Client: The target is an Hpt domain-containing protein.

Target sequence: MKLIDEEKAIECLGGEAVFHMACSHFLVEIDQMMQTLSEAVAQGDPQVISEKAHWVKGGLVYLHAGPSAEAAKNLQKAAPLGQSEIEAAYLSLQGEVARLKEALKHLSSESATT

Starting minibinder: SREAIRNYLVDPENERIVRRLSGASRAEFEQILNNIIEAIPAHFREDAEIVFSEEIVRRVLDFSRRLIRLIVQYLRRRDAAQ

The predicted pose of the binder on its target:
Amino acid sequence: MKLIDEEKAIECLGGEAVFHMACSHFLVEIDQMMQTLSEAVAQGDPQVISEKAHWVKGGLVYLHAGPSAEAAKNLQKAAPLGQSEIEAAYLSLQGEVARLKEALKHLSSESATT
Amino acid sequence: SREAIRNYLVDPENERIVRRLSGASRAEFEQILNNIIEAIPAHFREDAEIVFSEEIVRRVLDFSRRLIRLIVQYLRRRDAAQ
């Protein structure tokens, strides 16, 4: 599974320039979104965790980032199961987001060479 | 509604800038905006069984609103460079 479906994202956003703006925008926003989710995970309230995970997925929608979106969905599924399952799913999402961030930084570096 | 979403995503200042873009850039913006507006309901349909608070709906929309502001300024600068 691709980290990012670039062809689909470019098509859906209407061009490469807009896609690269979306990549850069995500990099600016994702750390705050993940911090907010981390706080929800620490509190353990399933509804709050589900809502914050959905917000994180909302930032991913323009990137077509399948693995990260699936990890966020798995956290939503884990929320009612208990803290052990929540923590495992959160760590998986954190790892996928870290991989996504590195891929996005590489893409931004390539487009900036002009 | 679609119009309400548009009005939230594009504030009056950016709407004024959009109206002053070249015809080509204005058309490009409207296509991009339509694509973004269409993606938002699909995202919520993925989790249709969850009842979302107004705050979370707003936070999801705010991400797109900030992206729209970046797009508007990009098109403005591109037009000015021509």

Consultant: Every structure and outcome here, binding included, is a computed prediction rather than an experimental measurement.

Client: The first trial makes S53M and F63G in the binder. S53 hydrogen-bonds to the target's E51, while F63, on helix 4, lies against its H25, F26, E29, M33, G59 and Y62. What happens?

Consultant: The pair is strongly disfavored by the calculation, and no reliable binding pose emerges. Glycine probably leaves the ring's pocket empty, and methionine cannot replace serine's hydroxyl.

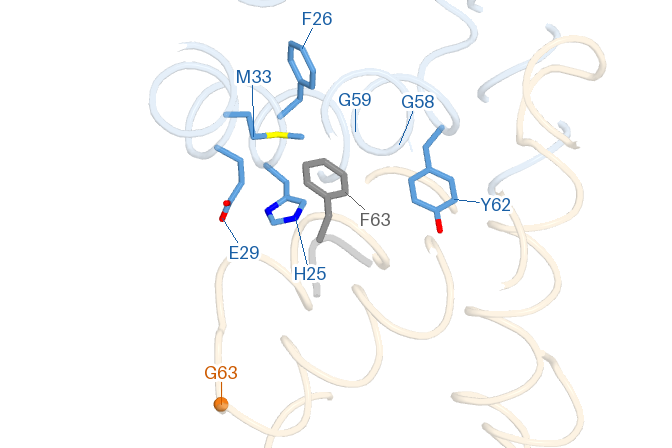
F63G overlaid on the earlier pose near target H25, M33 and Y62, with the old side chain gray, the new orange and target residues blue. These views use one predicted model apiece and draw its polar contacts as dashes; the text goes by what most predictions agree on, which may be fewer bonds.

Client: What about F52L with F63Y? Loop residue F52 rests on the target's H54, and F63 occupies that same pocket.

Consultant: This ranks higher and becomes the baseline. L52 still meets target H54, and Y63 keeps most of the old ring's neighbors, though not F26. A hydroxyl may suit this partly polar pocket, but either substitution could explain the gain.

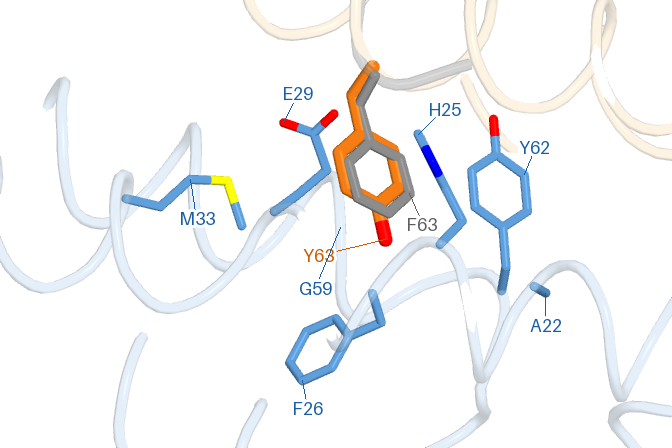
F63Y with target H25, E29, M33 and G59.

Client: And H43R with I56V? H43, on helix 3, lies against the target's H54, K57 and G58, hydrogen-bonding to the H54 side chain and the H54 and G58 backbone. I56 touches target E51 and K52.

Consultant: The variant is far inferior by the score. R43 contacts only target V61, and V56 makes no consistent contact. Arginine is probably too long to reproduce histidine's close-range bonds, while valine has less reach than isoleucine.

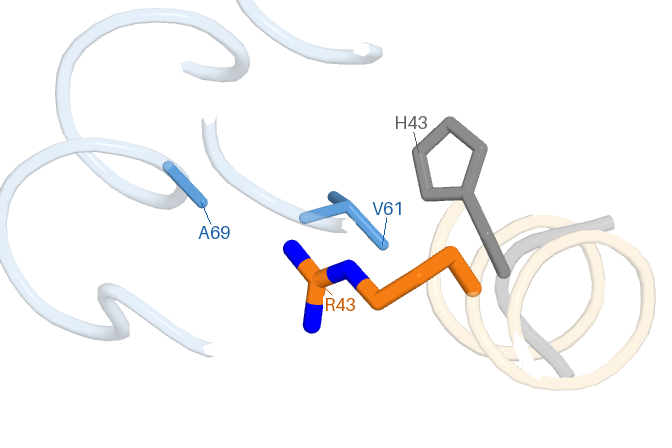
H43R near target V61 and A69, with the old binder overlaid on the new pose.

Client: Suppose we take H43L and S53A, changing the hydrogen-bond partners of target H54, G58 and E51?

Consultant: They are predicted to be severely deleterious, leaving the binder's placement uncertain. Neither new side chain can hydrogen-bond, so two polar anchors are presumably lost together.

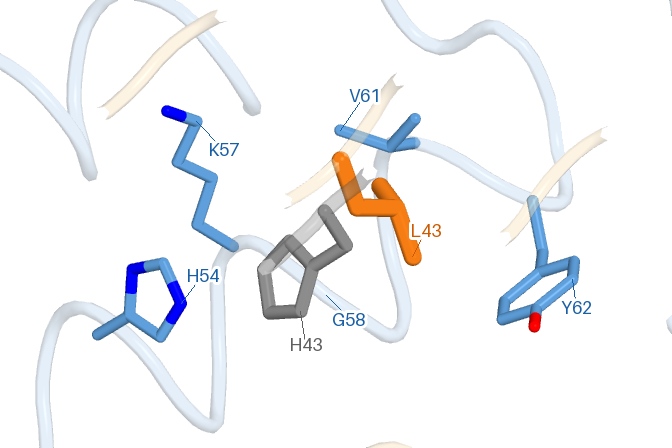
H43L with target H54, K57, G58 and V61.

Client: How do R66L and L70I fare? On helix 4, R66 forms a salt bridge with the target's E29, and L70 leans on its H25.

Consultant: They rank much lower, with no dependable model of the complex. Leucine cannot pair with glutamate's charge, and isoleucine, branched next to the backbone, may fit the helix less well.

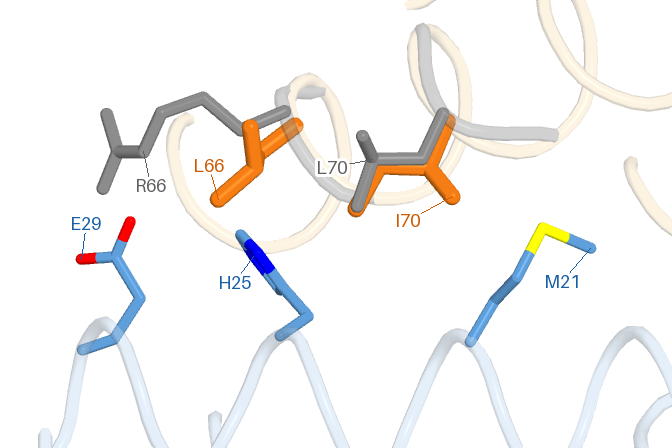
L70I and R66L overlaid on the earlier pose near target M21, H25 and E29.

Client: Next are N35D and Y74F. N35, on helix 3, hydrogen-bonds to the backbone of target C12, and Y74, on helix 4, covers target A17 and M21.

Consultant: The combination is computed to be highly unfavorable, and the pose is unresolved. Aspartate lacks the amide hydrogens that asparagine can donate to a backbone carbonyl, a plausible cause. The contacts show no particular job for the tyrosine hydroxyl.

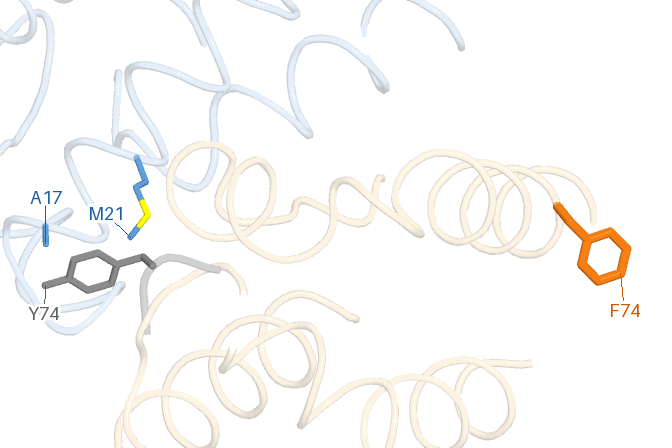
Y74F overlaid on the earlier pose near target A17 and M21.

Client: What if N35D is paired with R66F, altering the bond to target C12 and the salt bridge to target E29?

Consultant: The calculation heavily disfavors it and finds no convincing arrangement. Both substitutions also make the binder more negative, which may sit poorly with an acidic partner such as E29. Neither is tested alone.

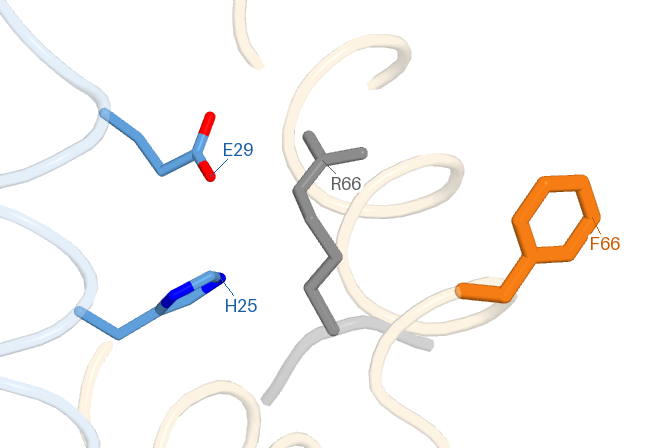
R66F overlaid on the earlier pose near target H25 and E29.

Client: Consider H43F and Y63W. H43 bonds to target H54 and G58, while Y63 sits among target H25, E29, M33, G59 and Y62.

Consultant: These rank far below the baseline. F43 keeps histidine's packing but none of its hydrogen bonds. W63 gains a bond to target H25 and contact with F26, yet leaves M33 and G59, and binder S53 lets go of target E51. The larger ring may sit less deeply, and aromatic packing seems a poor replacement for histidine's polarity.

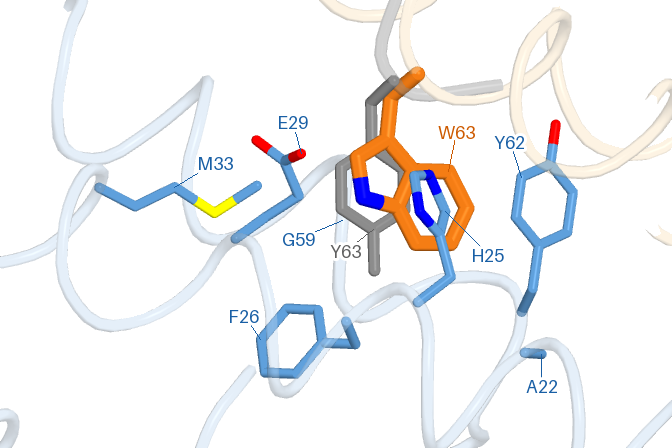
Y63W with target H25, F26, M33 and Y62.

Client: How about L67Q with Y74F? L67, on helix 4, nestles against the target's A22, H25 and Y62, and Y74 against its A17 and M21.

Consultant: The result is much inferior by the score, without a trustworthy pose. Glutamine puts a polar amide into a largely nonpolar patch, which is likely costly, though Y74F may contribute.

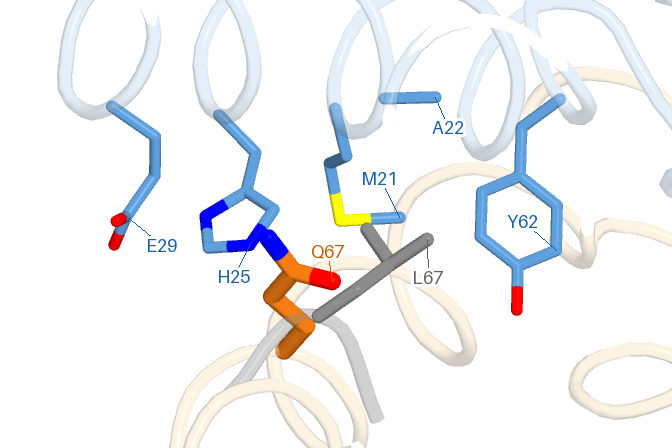
L67Q overlaid on the earlier pose near target A22, H25 and Y62.

Client: Now take I50L and V60N. I50, in the loop, only grazes target S50 and Q76. V60, on helix 4, rests on target W55.

Consultant: The pair is predicted to be beneficial and is carried forward as the baseline. L50 settles onto target S50, and N60 stays against W55 while adding a hydrogen bond to H54. Binder H43 also reaches target V61, and binder E55 forms a salt bridge with target K52. Adding a polar bond without losing packing is a plausible advantage, though the substitutions share the credit.

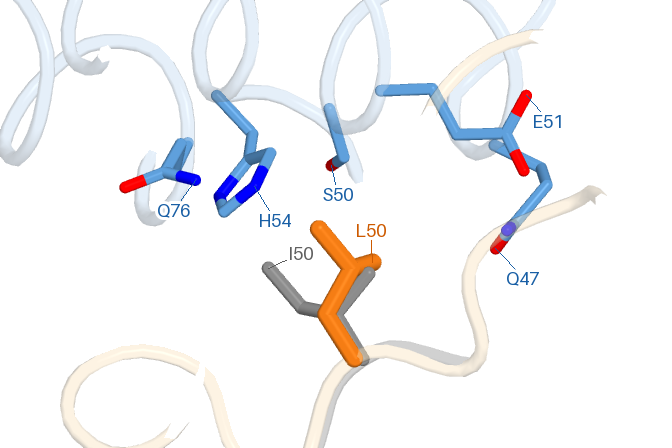
I50L with target Q47, S50, H54 and Q76.

Client: What do I56R and L67Q do? I56 lies along target E51 and K52, and L67 now touches target M21, A22, H25 and Y62.

Consultant: They are computed to be very unfavorable, and the model cannot place the binder with confidence. The amide at 67 is again suspect, and arginine could be repelled by target K52, despite having E51 nearby.

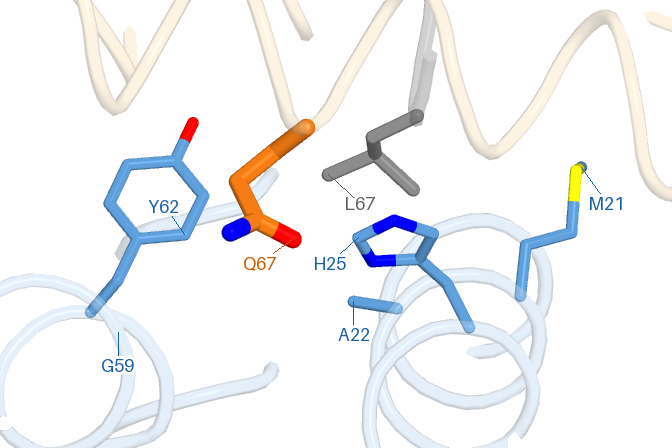
L67Q with target M21, A22, H25 and Y62.

Client: And A39I with D47L, both on helix 3? A39 hardly reaches target V61 and Y62. D47 lies against target H54, hydrogen-bonds to it and Q76, and forms a salt bridge with K57.

Consultant: This ranks far lower. I39 gains packing on target Y62, but L47 retains only its packing on H54. Binder N35 and H43 also lose hydrogen bonds to the target's backbone. Removing the carboxylate, or adding bulk at 39, may unsettle the whole helix.

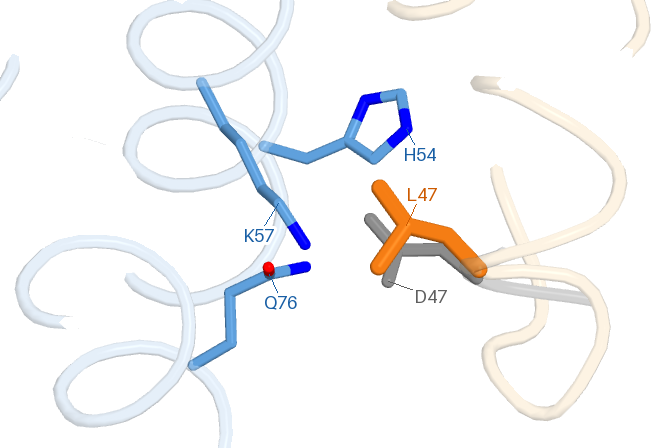
D47L with target H54, K57 and Q76.

Client: Where do V51N and L67V land? The backbone of loop residue V51 bonds to target Q47, and L67 spans target M21, A22, H25 and Y62.

Consultant: Far behind the baseline, by the score. N51 only brushes the target, although binder L50 takes over the bond to Q47. V67 keeps just target Y62, suggesting valine is too short to fill this patch.

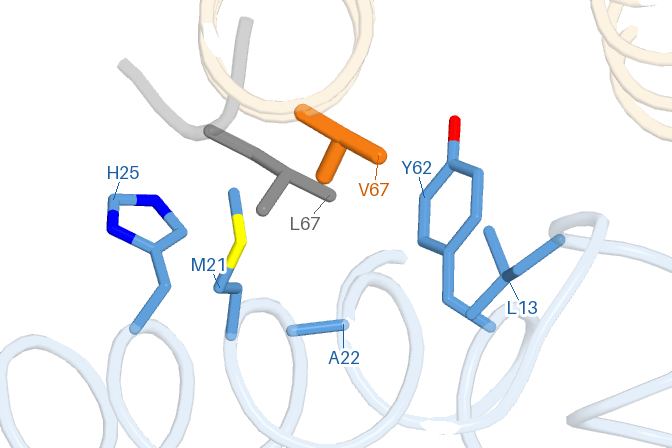
L67V with target M21, A22, H25 and Y62.

Client: What of R66Q and L67M, changing the partner of target E29 and the leucine in that same patch?

Consultant: The calculation disfavors them by a wide margin. Q66 touches target H25 instead of pairing with E29, and M67 keeps the leucine's contacts except target M21. Binder Y63 also loses a hydrogen bond that it makes to the target's G59 backbone in the baseline. The missing charge may matter, as may methionine's greater flexibility.

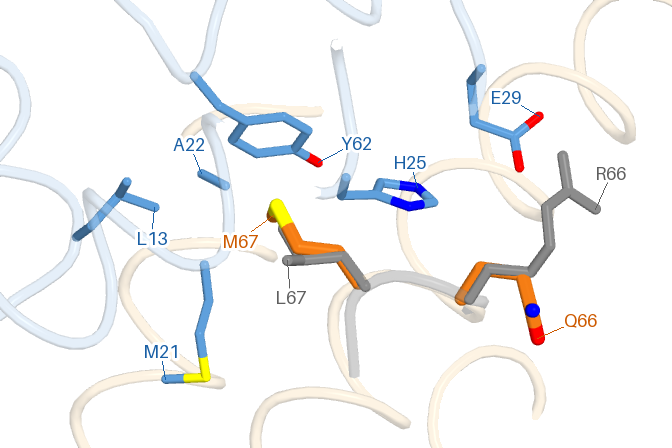
L67M and R66Q with target M21, H25, E29 and Y62.

Client: Then there is H43L with S64Y. H43 bonds to target H54 and G58, and S64, on helix 4, hydrogen-bonds to target Y62.

Consultant: The predicted effect is strongly deleterious. L43 preserves the packing but loses the hydrogen bonds. Y64 lies against target Y62 and bonds to the G58 backbone instead. Every replacement of H43 has lost its bonds or the pose, which suggests its polar ring matters, though each came with another substitution.

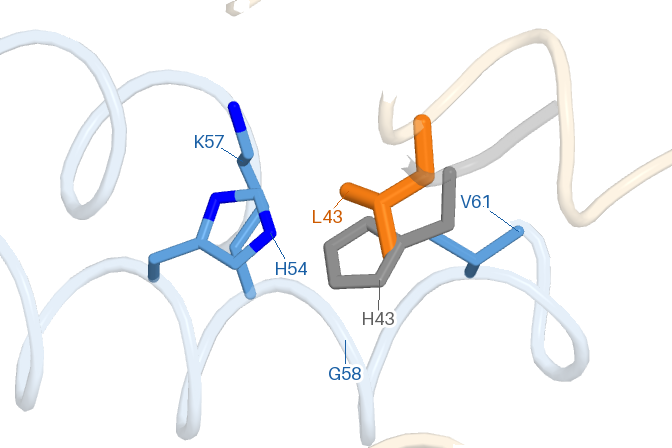
H43L with target H54, K57, G58 and V61.

Client: How do Y63I and Y74L compare? Y63 fills its pocket and bonds to the target's G59 backbone, while Y74 covers target A17 and M21.

Consultant: They rank much lower, and no credible pose is found. Smaller aliphatic side chains probably cannot cover the same surfaces as the rings, and isoleucine has no hydroxyl to offer G59.

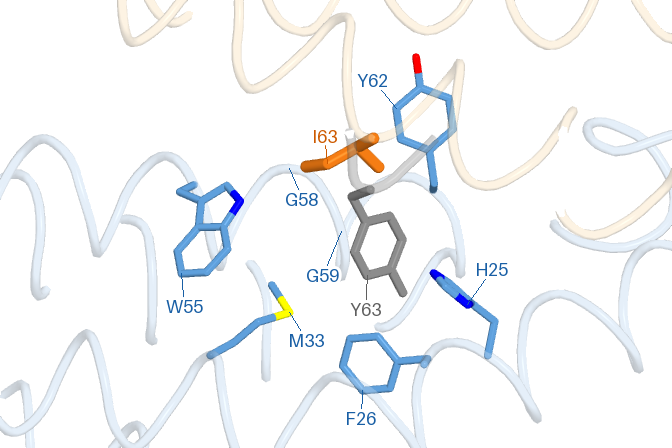
Y63I with target H25, M33, G59 and Y62.

Client: What happens with A39T and R59Y? A39 is at the fringe of target V61 and Y62. R59, on helix 4, rests on target W55, close to the like-charged K52.

Consultant: The pair is predicted to be neutral, so the baseline stays. T39 packs against target V61 and Y62, and Y59 keeps W55, adding a backbone hydrogen bond and removing the like charge. However, binder E55 and Y63 lose their salt bridge and bond to target K52 and G59, respectively, so gains and losses may cancel.

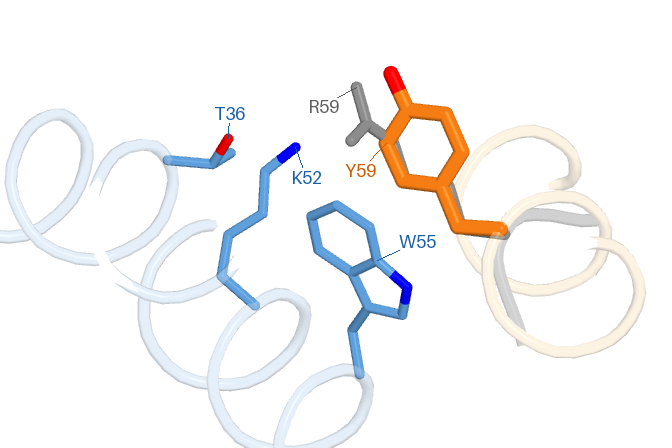
R59Y with target T36, K52 and W55.

Client: And I40L with E46Q? On helix 3, I40 only skims target Y62, and E46 is similarly marginal to target K57.

Consultant: The variant ranks about level and is not adopted. Both new residues remain peripheral, and binder H43 slips off target V61. These conservative substitutions probably lie too far out to matter much.

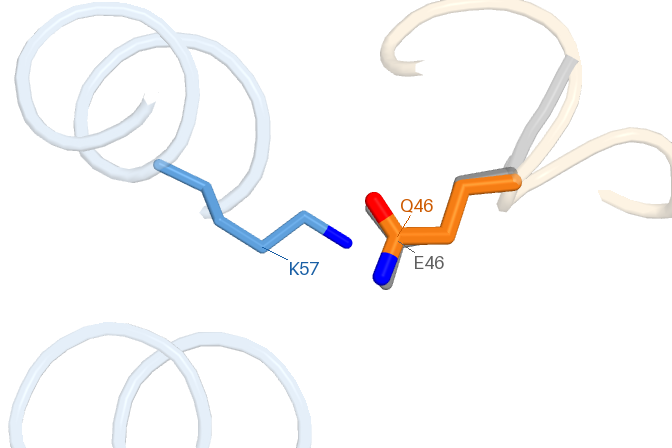
E46Q with target K57.

Client: Which design is best overall?

Consultant: The one carrying I50L, F52L, V60N and F63Y. It is far superior to the start by the score, with a confidently predicted interface.

Final sequence: SREAIRNYLVDPENERIVRRLSGASRAEFEQILNNIIEAIPAHFREDAELVLSEEIVRRNLDYSRRLIRLIVQYLRRRDAAQ

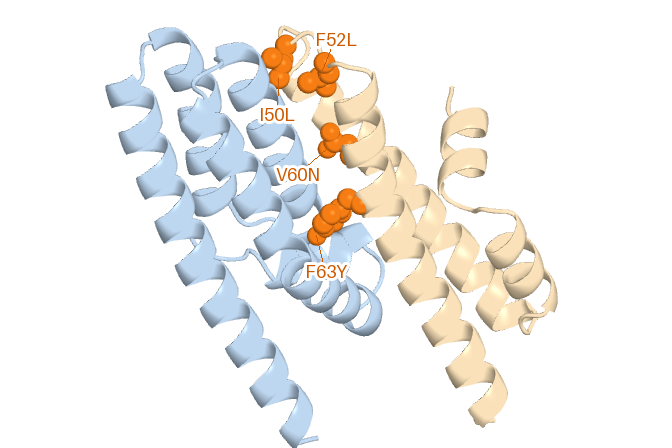
The final complex, with the target pale blue, the binder pale orange and side chains that differ from the start as orange spheres.

Client: So what does this target want from a binder?

Consultant: Since the substitutions all came in pairs, any single preference is an inference. On binder helix 3, the predictions favor precise polar contacts: asparagine at 35 for the target's C12 backbone, histidine at 43 for its H54 and G58, and aspartate at 47 for its H54, K57 and Q76. In the loop, they favor leucines at 50 and 52, and serine at 53 for target E51.

On helix 4, they favor isoleucine at 56, asparagine at 60 beside target H54 and W55, and tyrosine at 63 in the pocket between target H25, M33 and Y62. Arginine at 66 answers target E29, while leucine at 67 and tyrosine at 74 cover the nonpolar surface around target M21. Binder positions 40, 46 and 59 appear more tolerant.

The predictions argue against trading the polar anchors for hydrophobic side chains, replacing the ring at 63 with something much smaller or larger, and making 67 shorter or polar. Extra packing generally does not seem to repay a lost hydrogen bond or salt bridge.